# Designing a nanobody against a bacterial TLDc domain protein

Our target is a bacterial TLDc domain-containing protein, or possibly one domain of it. The site we are looking at brings together helices, strands and loops, with hydrophobic side chains alongside charged ones.

The target sequence: MRIVKMERRSGGCDYWAIASSSYKTSNLWGFLSQLQSNTDVLIAMAKESDMNGCLNMFHIFTVESNVYIGCVCNKFTPEKCILLKDDTRYFFKTTKQGFINLAHQWVKIYEQGPPGISIEEVSSDEWQVESMTKQDIEHYKELADRKTGLILGGTARNEKNDASIQQ

The starting nanobody: QVQLVESGGGSVQAGGSLRLSCAASGYTIGKYAMAWFRQAPGKGDERVAVIFTLFSATNYADSVKGRFTISQDNAKNTVYLQMNSLKPEDTALYYCASSKGSSGPSDYVNWGQGTQVTVSS

Computed backbone of the complex, before any changes:
Amino acid sequence: MRIVKMERRSGGCDYWAIASSSYKTSNLWGFLSQLQSNTDVLIAMAKESDMNGCLNMFHIFTVESNVYIGCVCNKFTPEKCILLKDDTRYFFKTTKQGFINLAHQWVKIYEQGPPGISIEEVSSDEWQVESMTKQDIEHYKELADRKTGLILGGTARNEKNDASIQQ
Amino acid sequence: QVQLVESGGGSVQAGGSLRLSCAASGYTIGKYAMAWFRQAPGKGDERVAVIFTLFSATNYADSVKGRFTISQDNAKNTVYLQMNSLKPEDTALYYCASSKGSSGPSDYVNWGQGTQVTVSS
């Protein structure tokens, strides 16, 4: 189950992760935090048959019925991206339909400007995006490890190595 | 207001090349999708190419893949369509458009007047 909780910030990125179930969601929330108000373009691009682009360092592309996001723009060749697309150290992956549904929900919630946004995988590649209150934010800040942002009792320690390649 | 002005159309023999330009004013091209459409006689509009400028991502109609290239110059606020290996079937009125979406004409909010491309055998 993939979960990330994000808090609204002033300045550069509008929302920033404060808690997650694993480092495997880092490329998703990193990409969304860089997107800011450009949400309509995301939905339009996600519907293209062949998506392949970069938002800052985040490469987003489609292969068959899947969307991939990795912080590898200017680091991997297109061939290396295809070779490594299923390696969770480098790429967030979900189905194309799951991503379209996630993007529509993200746009709707983002436009409300809530104090925080919750993203949860409620079943395989099915996503739920909801607003969070300030009380929810404080709850997840207390629940998450202060150094890593990981929720206690969460994912295996090997996933910390994946986070070291973000940026 | 937003204006899109096309240029670079003309007549060329088959196998030739043309470069179309779409200069934008009242609108900064670094944010929304830009596209080229064409309308041939007796046919509906066809989206020929699209660029998602935020993502530096492009897509093309199957009929022009490998021959046409869309690009942008942010300093000139201009989008280009490089058309190589032109065929008589490419004869059409070519328009540029700007949009938040990519699917069809209803998603595009600003349109140029168009520039004629005629390819003779």

Every structure and outcome here is computed, so treat the effects on binding as a model's educated guesses rather than measurements. Numbering runs sequentially along each chain, without an antibody scheme.

At the start, CDR2 makes most of the contact. The binder's Phe55 sits in a hydrophobic patch, with Phe52 and Leu54 packing nearby. From CDR1, Lys31 and Tyr32 meet the target's Asn38 and Val41. From the framework, Arg47 and Lys65 form salt bridges with the target's Glu48 and Asp50. This design is our first running best.

## Step 1: Phe55Leu

Here's my read on Phe55Leu: probably a loss in predicted affinity. The phenylalanine lies against the target's Phe31, Leu35, Val41, Leu42, Met45 and Leu55, and its backbone hydrogen-bonds to that of Cys54. Leucine is also hydrophobic but smaller, and the variant cannot be placed reliably. Perhaps this starting interface has too little support elsewhere to spare the ring.

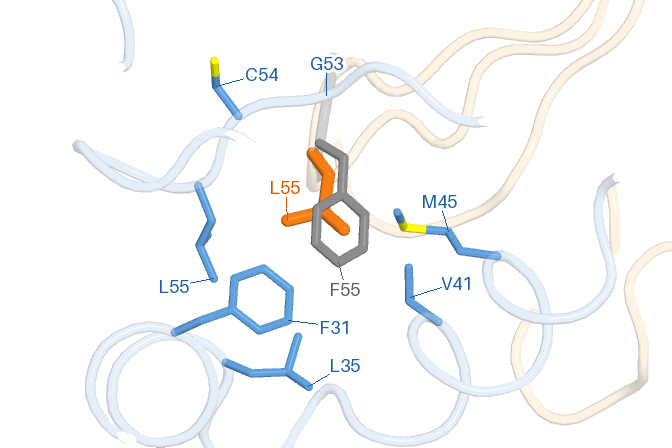
Phe55Leu, with the old side chain in gray, the new one in orange, and target residues including Phe31, Leu35 and Met45 in blue. Each close-up shows one of several predicted models, with close polar atoms joined by dashes; the discussion ignores those that don't recur across predictions.

## Step 2: Asn59Ala

With Asn59Ala, binding is expected to decrease relative to the running best. This CDR2 asparagine hydrogen-bonds to the target's Glu48. Alanine's methyl group cannot do that, which may be why no dependable binding mode emerges.

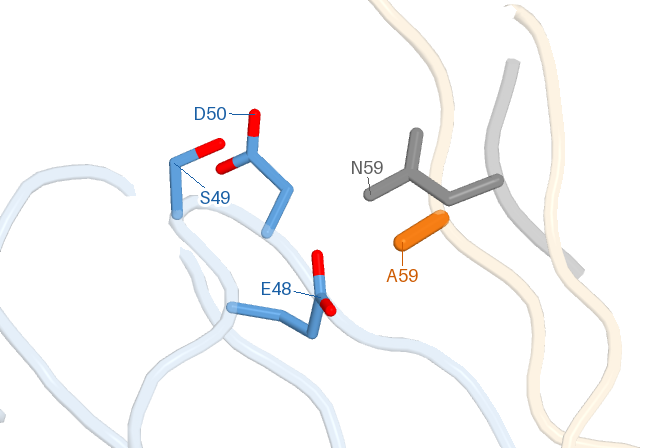
Asn59Ala beside the target's Glu48, Ser49 and Asp50.

## Step 3: Phe55Met and Gly101Ile

I'd call Phe55Met with Gly101Ile a predicted loser for binding. A flexible chain replaces the ring in the hydrophobic patch, while a branched side chain appears in CDR3, where glycine only grazes the target's Ala44. The resulting complex is uncertain, and we cannot separate the two effects.

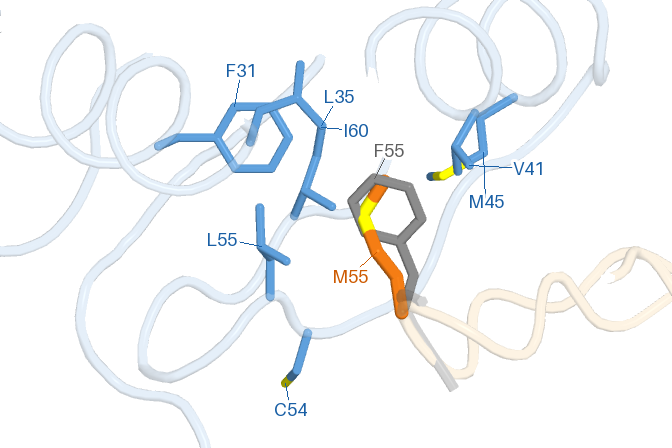
Phe55Met among the target's Phe31, Leu35, Val41 and Met45.

## Step 4: Tyr32Pro, Phe52Leu, Leu54Met and Asn59Tyr

The binder with Tyr32Pro, Phe52Leu, Leu54Met and Asn59Tyr is modelled as a weaker hit than the running best. Every replaced residue touches the target: Tyr32 at Val41, Phe52 at Ala44, Met45 and Glu48, Leu54 at Asn38 and Leu55, and Asn59 at Glu48. Changing them together leaves no trustworthy fit and no single culprit.

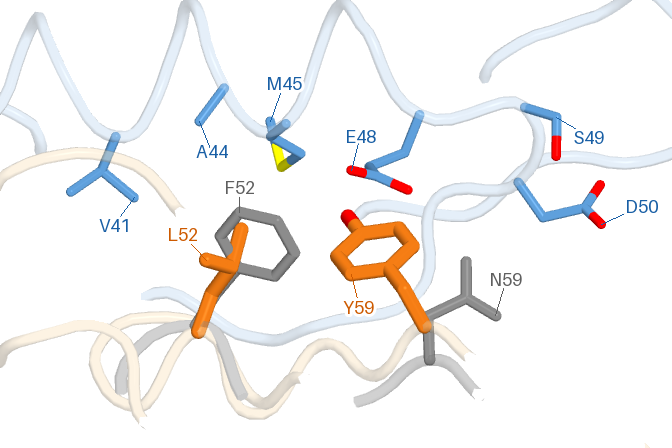
Asn59Tyr and Phe52Leu near the target's Ala44, Met45, Glu48 and Asp50.

## Step 5: Phe55Leu and Ser102Arg

Phe55Leu with Ser102Arg, compared with the running best, is predicted to reduce affinity. Ser102 in CDR3 just brushes the target's Ala44. Arginine offers reach and charge, but the binder's position remains unresolved, as it does with Phe55Leu alone.

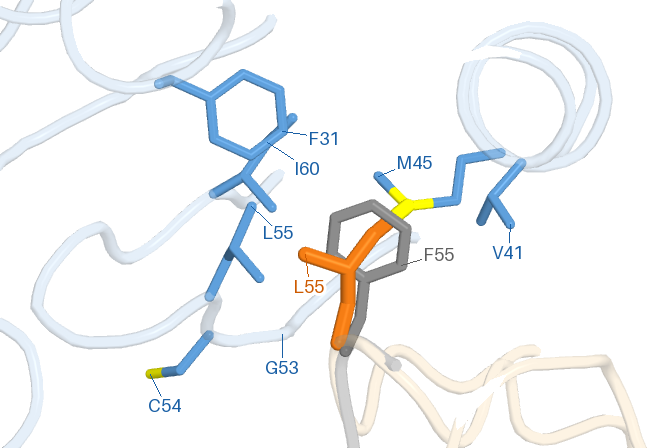
Phe55Leu with the target's Phe31, Val41, Met45 and Ile60.

## Step 6: Phe55Val and Lys100Ser

My read on Phe55Val with Lys100Ser: probably a drop in computed affinity. Lys100 in CDR3 has no lasting target contact, so I suspect the short valine, which would fill less of the hydrophobic patch. There is no reliable complex to confirm that, and the starting design remains the running best.

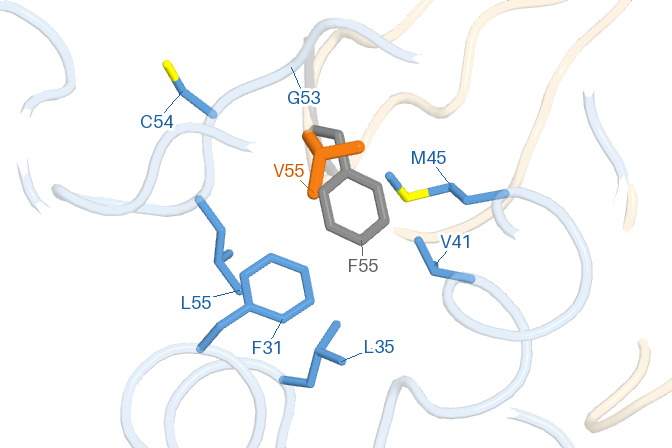
Phe55Val facing the target's Phe31, Leu35, Val41 and Met45.

## Step 7: Phe52Ile and Ala57Ser

Once Phe52Ile and Ala57Ser are in, binding is expected to increase. Isoleucine keeps the contact with the target's Met45 but gives up Ala44 and Glu48. Where alanine only skims the surface, Ser57 rests on the target's Met45 and hydrogen-bonds to its Asn52 backbone. Elsewhere, the binder's Pro105 picks up the target's Ala44, while Asn59 loses its bond to the target's Glu48.

The new hydroxyl plausibly helps secure CDR2, though either swap could be responsible. Both are carried forward.

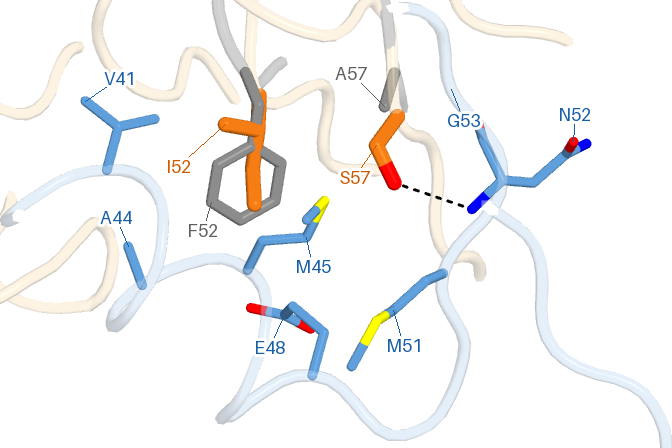
Phe52Ile and Ala57Ser near the target's Ala44, Met45 and Asn52.

## Step 8: Leu54Ile, Ser57Asp, Ser103Leu and Gly104Leu

I'd call Leu54Ile, Ser57Asp, Ser103Leu and Gly104Leu together a heavy loser for predicted binding. The two CDR3 positions have no stable contacts to lose. In CDR2, isoleucine reshapes a residue lying against the target's Asn38, Val41 and Leu55, and aspartate puts a charge beside its Met45. Either might explain why the model cannot seat this variant.

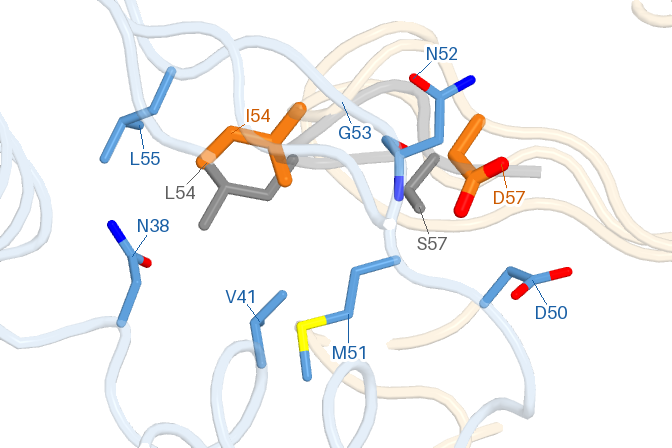
Leu54Ile and Ser57Asp with the target's Asn38, Val41, Asn52 and Leu55.

## Step 9: Tyr32Gln and Ser57Ala

The binder with Tyr32Gln and Ser57Ala is a far weaker predicted hit. In the running best, Tyr32 hydrogen-bonds to the target's Asp40 and leans on its Val41. These swaps remove both that ring and the serine hydroxyl facing the target's Asn52. Both may matter, and no clear binding mode survives.

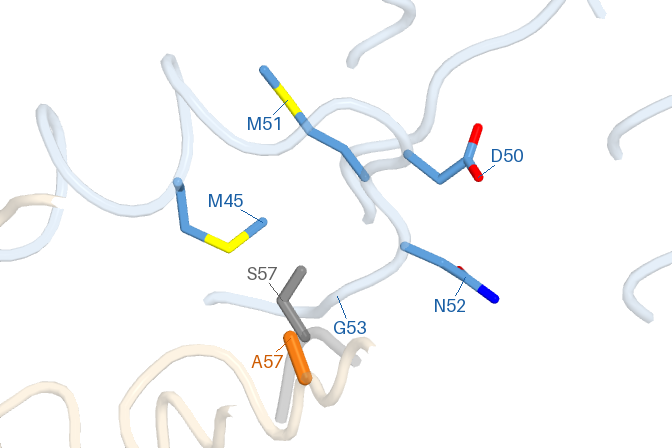
Ser57Ala beside the target's Met45, Asn52 and Gly53.

## Step 10: Phe55Ser

Phe55Ser is predicted to reduce affinity sharply. A small polar side chain replaces the ring against the target's Phe31, Val41 and Met45, and the docking becomes unreliable. Because this swap comes alone, it is good evidence that the patch needs hydrophobic bulk.

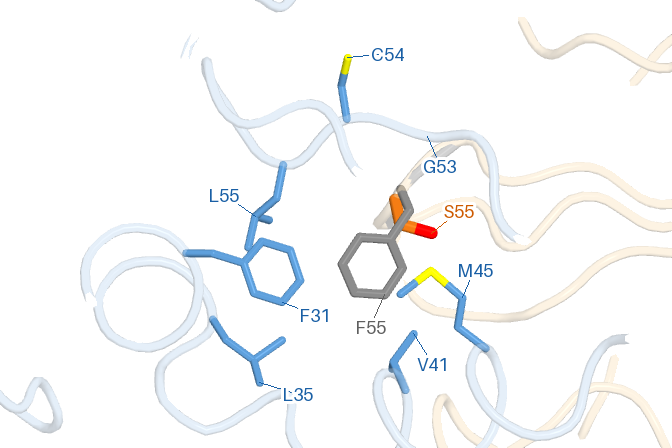
Phe55Ser, laid onto the earlier design's pose, among the target's Phe31, Val41 and Met45.

## Step 11: Leu54Ile, Thr58Arg, Gly101Asp and Gly104Gln

Here's my read on Leu54Ile, Thr58Arg, Gly101Asp and Gly104Gln: probably a large loss in modelled affinity. Beforehand, Thr58 grazes the target's Asn52, Gly101 grazes its Asp40, and Gly104 has no regular partner. An aspartate near Asp40 could be repelled, and isoleucine could disturb the binder's packing at 54. Without a credible complex, both remain guesses.

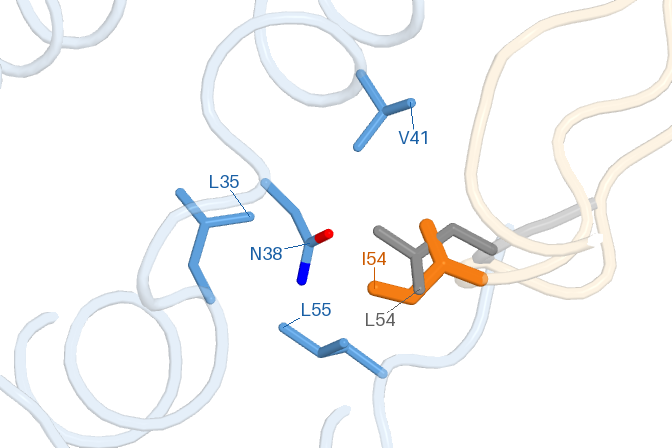
Leu54Ile near the target's Leu35, Asn38, Val41 and Leu55.

## Step 12: Phe55Met

With Phe55Met alone, binding is expected to stay about level with the running best. Methionine retains the target's Phe31, Val41, Met45 and Leu55 and the backbone bond to Cys54, trading Leu35 and Leu42 for Gly53. The binder's Lys31 loses its hold on the target's Asn38 and Val41. An aromatic ring therefore seems dispensable in this background, but with no gain, Phe55 stays.

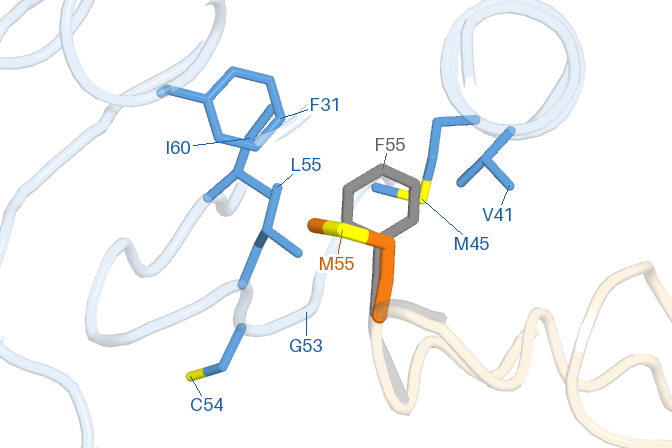
Phe55Met against the target's Phe31, Val41, Met45 and Gly53.

## Step 13: Leu54Gln

I'd call Leu54Gln a predicted loser by a wide margin. The binder's leucine nestles against the target's Asn38, Val41 and Leu55, whereas the glutamine variant finds no convincing position. A polar amide is probably a poor partner for that largely greasy surface.

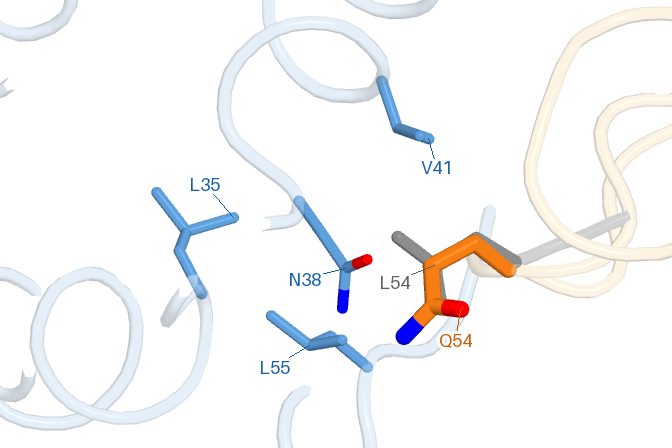
Leu54Gln beside the target's Leu35, Asn38, Val41 and Leu55.

## Step 14: Val50Tyr and Phe55Met

The binder with Val50Tyr and Phe55Met is computed to be a much weaker hit. Methionine alone is tolerated in this background, so suspicion falls on tyrosine, by itself or in combination. Val50 in CDR2 hardly reaches the target's Glu48. A large ring there may crowd the interface, though the structure is too uncertain to show it.

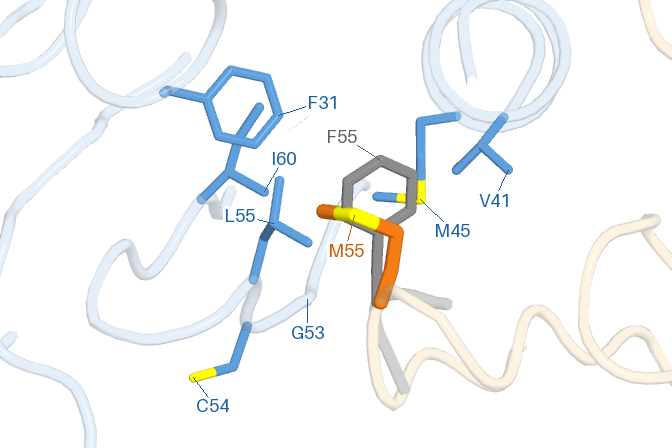
Phe55Met with the target's Phe31, Met45, Cys54 and Leu55.

## Step 15: Phe55Leu and Gly101Tyr

Phe55Leu with Gly101Tyr, compared with the running best, is predicted to enhance affinity greatly. Where glycine only brushes the target's Asp40, tyrosine spreads across Asp40, Val41 and Ala44 on the helix. Leucine still occupies the hydrophobic patch and keeps the backbone bond to the target's Cys54, though it misses Leu35 and Leu42. The binder's Lys31 and Tyr32 lose some packing.

Since Phe55Leu loses in the starting background, I infer that the new CDR3 contact supplies the gain and lets a smaller residue suffice at 55. No variant isolates tyrosine, however. Both swaps enter the running best.

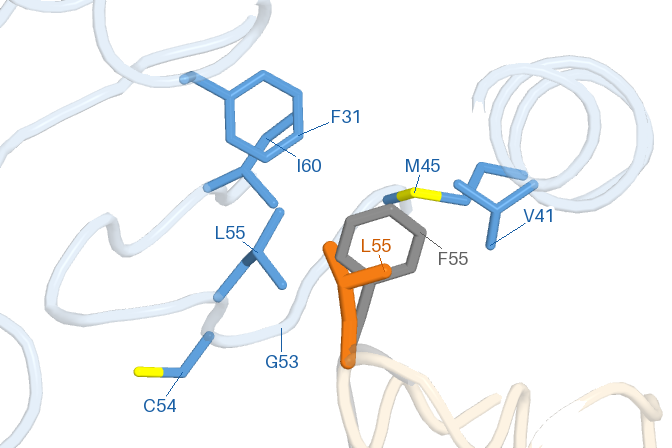
Phe55Leu among the target's Phe31, Val41, Gly53 and Cys54.

## Step 16: Ser99Arg, Ser102Arg, Gly104Asp and Pro105Val

My read on Ser99Arg, Ser102Arg, Gly104Asp and Pro105Val: probably a gain in predicted affinity. These CDR3 positions go from faint or absent contacts to definite ones. Arg99 forms a salt bridge with the target's Glu48, and Arg102 pairs with its Asp40 while lying along Ile43. Asp104 pairs with the target's Lys47, which Val105 also touches. At the target's Met45, the binder's Ser57 gains packing as its Leu55 loses it.

Matching charges is the likely explanation, although no swap earns individual credit. We keep all four.

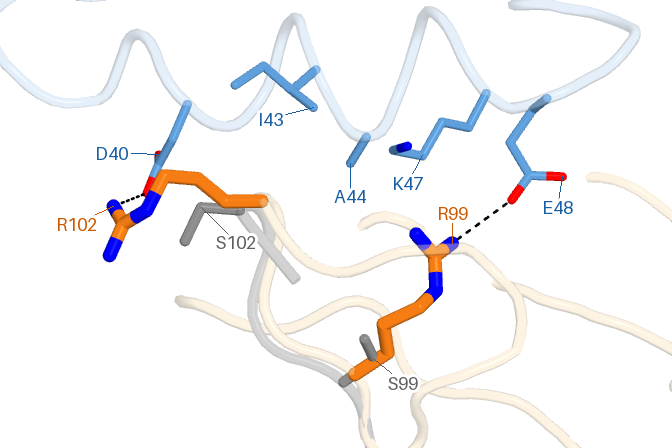
Ser102Arg and Ser99Arg with the target's Asp40, Ile43, Lys47 and Glu48.

## Step 17: Thr58Lys

Once Thr58Lys is made, binding is expected to increase relative to the running best. At this CDR2 position, both threonine and lysine make only glancing contact with the target's Asn52, so the contacts don't explain the gain. The swap is kept.

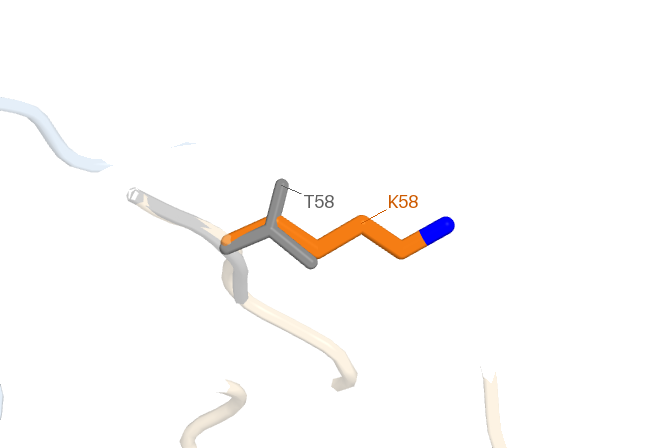
Thr58Lys, with no target residue close enough to be drawn.

## The resulting design

The overall best carries Phe52Ile, Phe55Leu, Ala57Ser, Thr58Lys, Ser99Arg, Gly101Tyr, Ser102Arg, Gly104Asp and Pro105Val. It is predicted to bind far better than the start, and its interface is modelled with confidence.

Its sequence: QVQLVESGGGSVQAGGSLRLSCAASGYTIGKYAMAWFRQAPGKGDERVAVIITLLSSKNYADSVKGRFTISQDNAKNTVYLQMNSLKPEDTALYYCASRKYRSDVSDYVNWGQGTQVTVSS

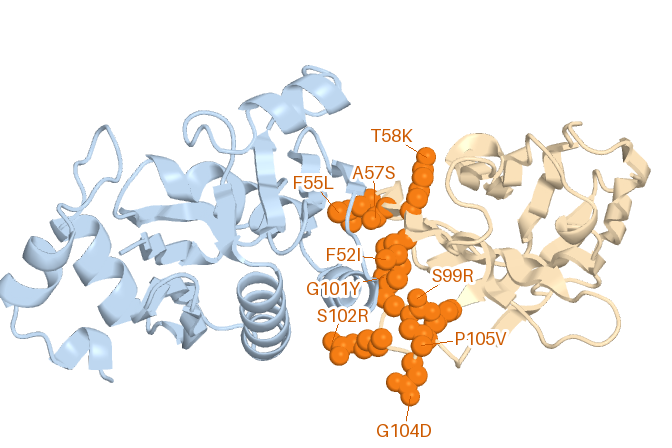
The whole final complex, with the target in pale blue, the binder in pale orange, and side chains that differ from the start as orange spheres.

## What this target wants from a binder

The predictions first favor a hydrophobic CDR2. Binder position 55 faces the target's Phe31, Val41 and Leu55 and bonds backbone to backbone with Cys54. Phenylalanine serves there, as can methionine or leucine, depending on the rest of the binder. Leu54 covers the target's Asn38 and Val41, and Ile52 covers its Ala44 and Met45.

Around that core, they favor polar partners. Ser57 bonds to the target's Asn52 backbone, Asn59 to its Ser49 and Asp50, and Lys31 to its Asn38, while Arg47 pairs with its Glu48. Lysine is preferred to threonine at 58, for reasons that remain unclear.

They also favor a CDR3 that follows the target's helix and matches its charges. Tyr101 lies over the target's Asp40, Val41 and Ala44, Arg99 meets its Glu48, and Asp104 and Val105 engage its Lys47. Arg102 rests against the target's Asp40 and Ile43 and, in the final model, forms its salt bridge with Glu111. These residues arrive in groups, so their separate worth is unknown.

Finally, the predictions argue against a small or polar residue at binder position 55, a polar one at 54, and trimming Asn59 to alanine. More tentatively, since the evidence comes from combined swaps, they discourage a bulky ring at 50 and acidic side chains at 57 or 101.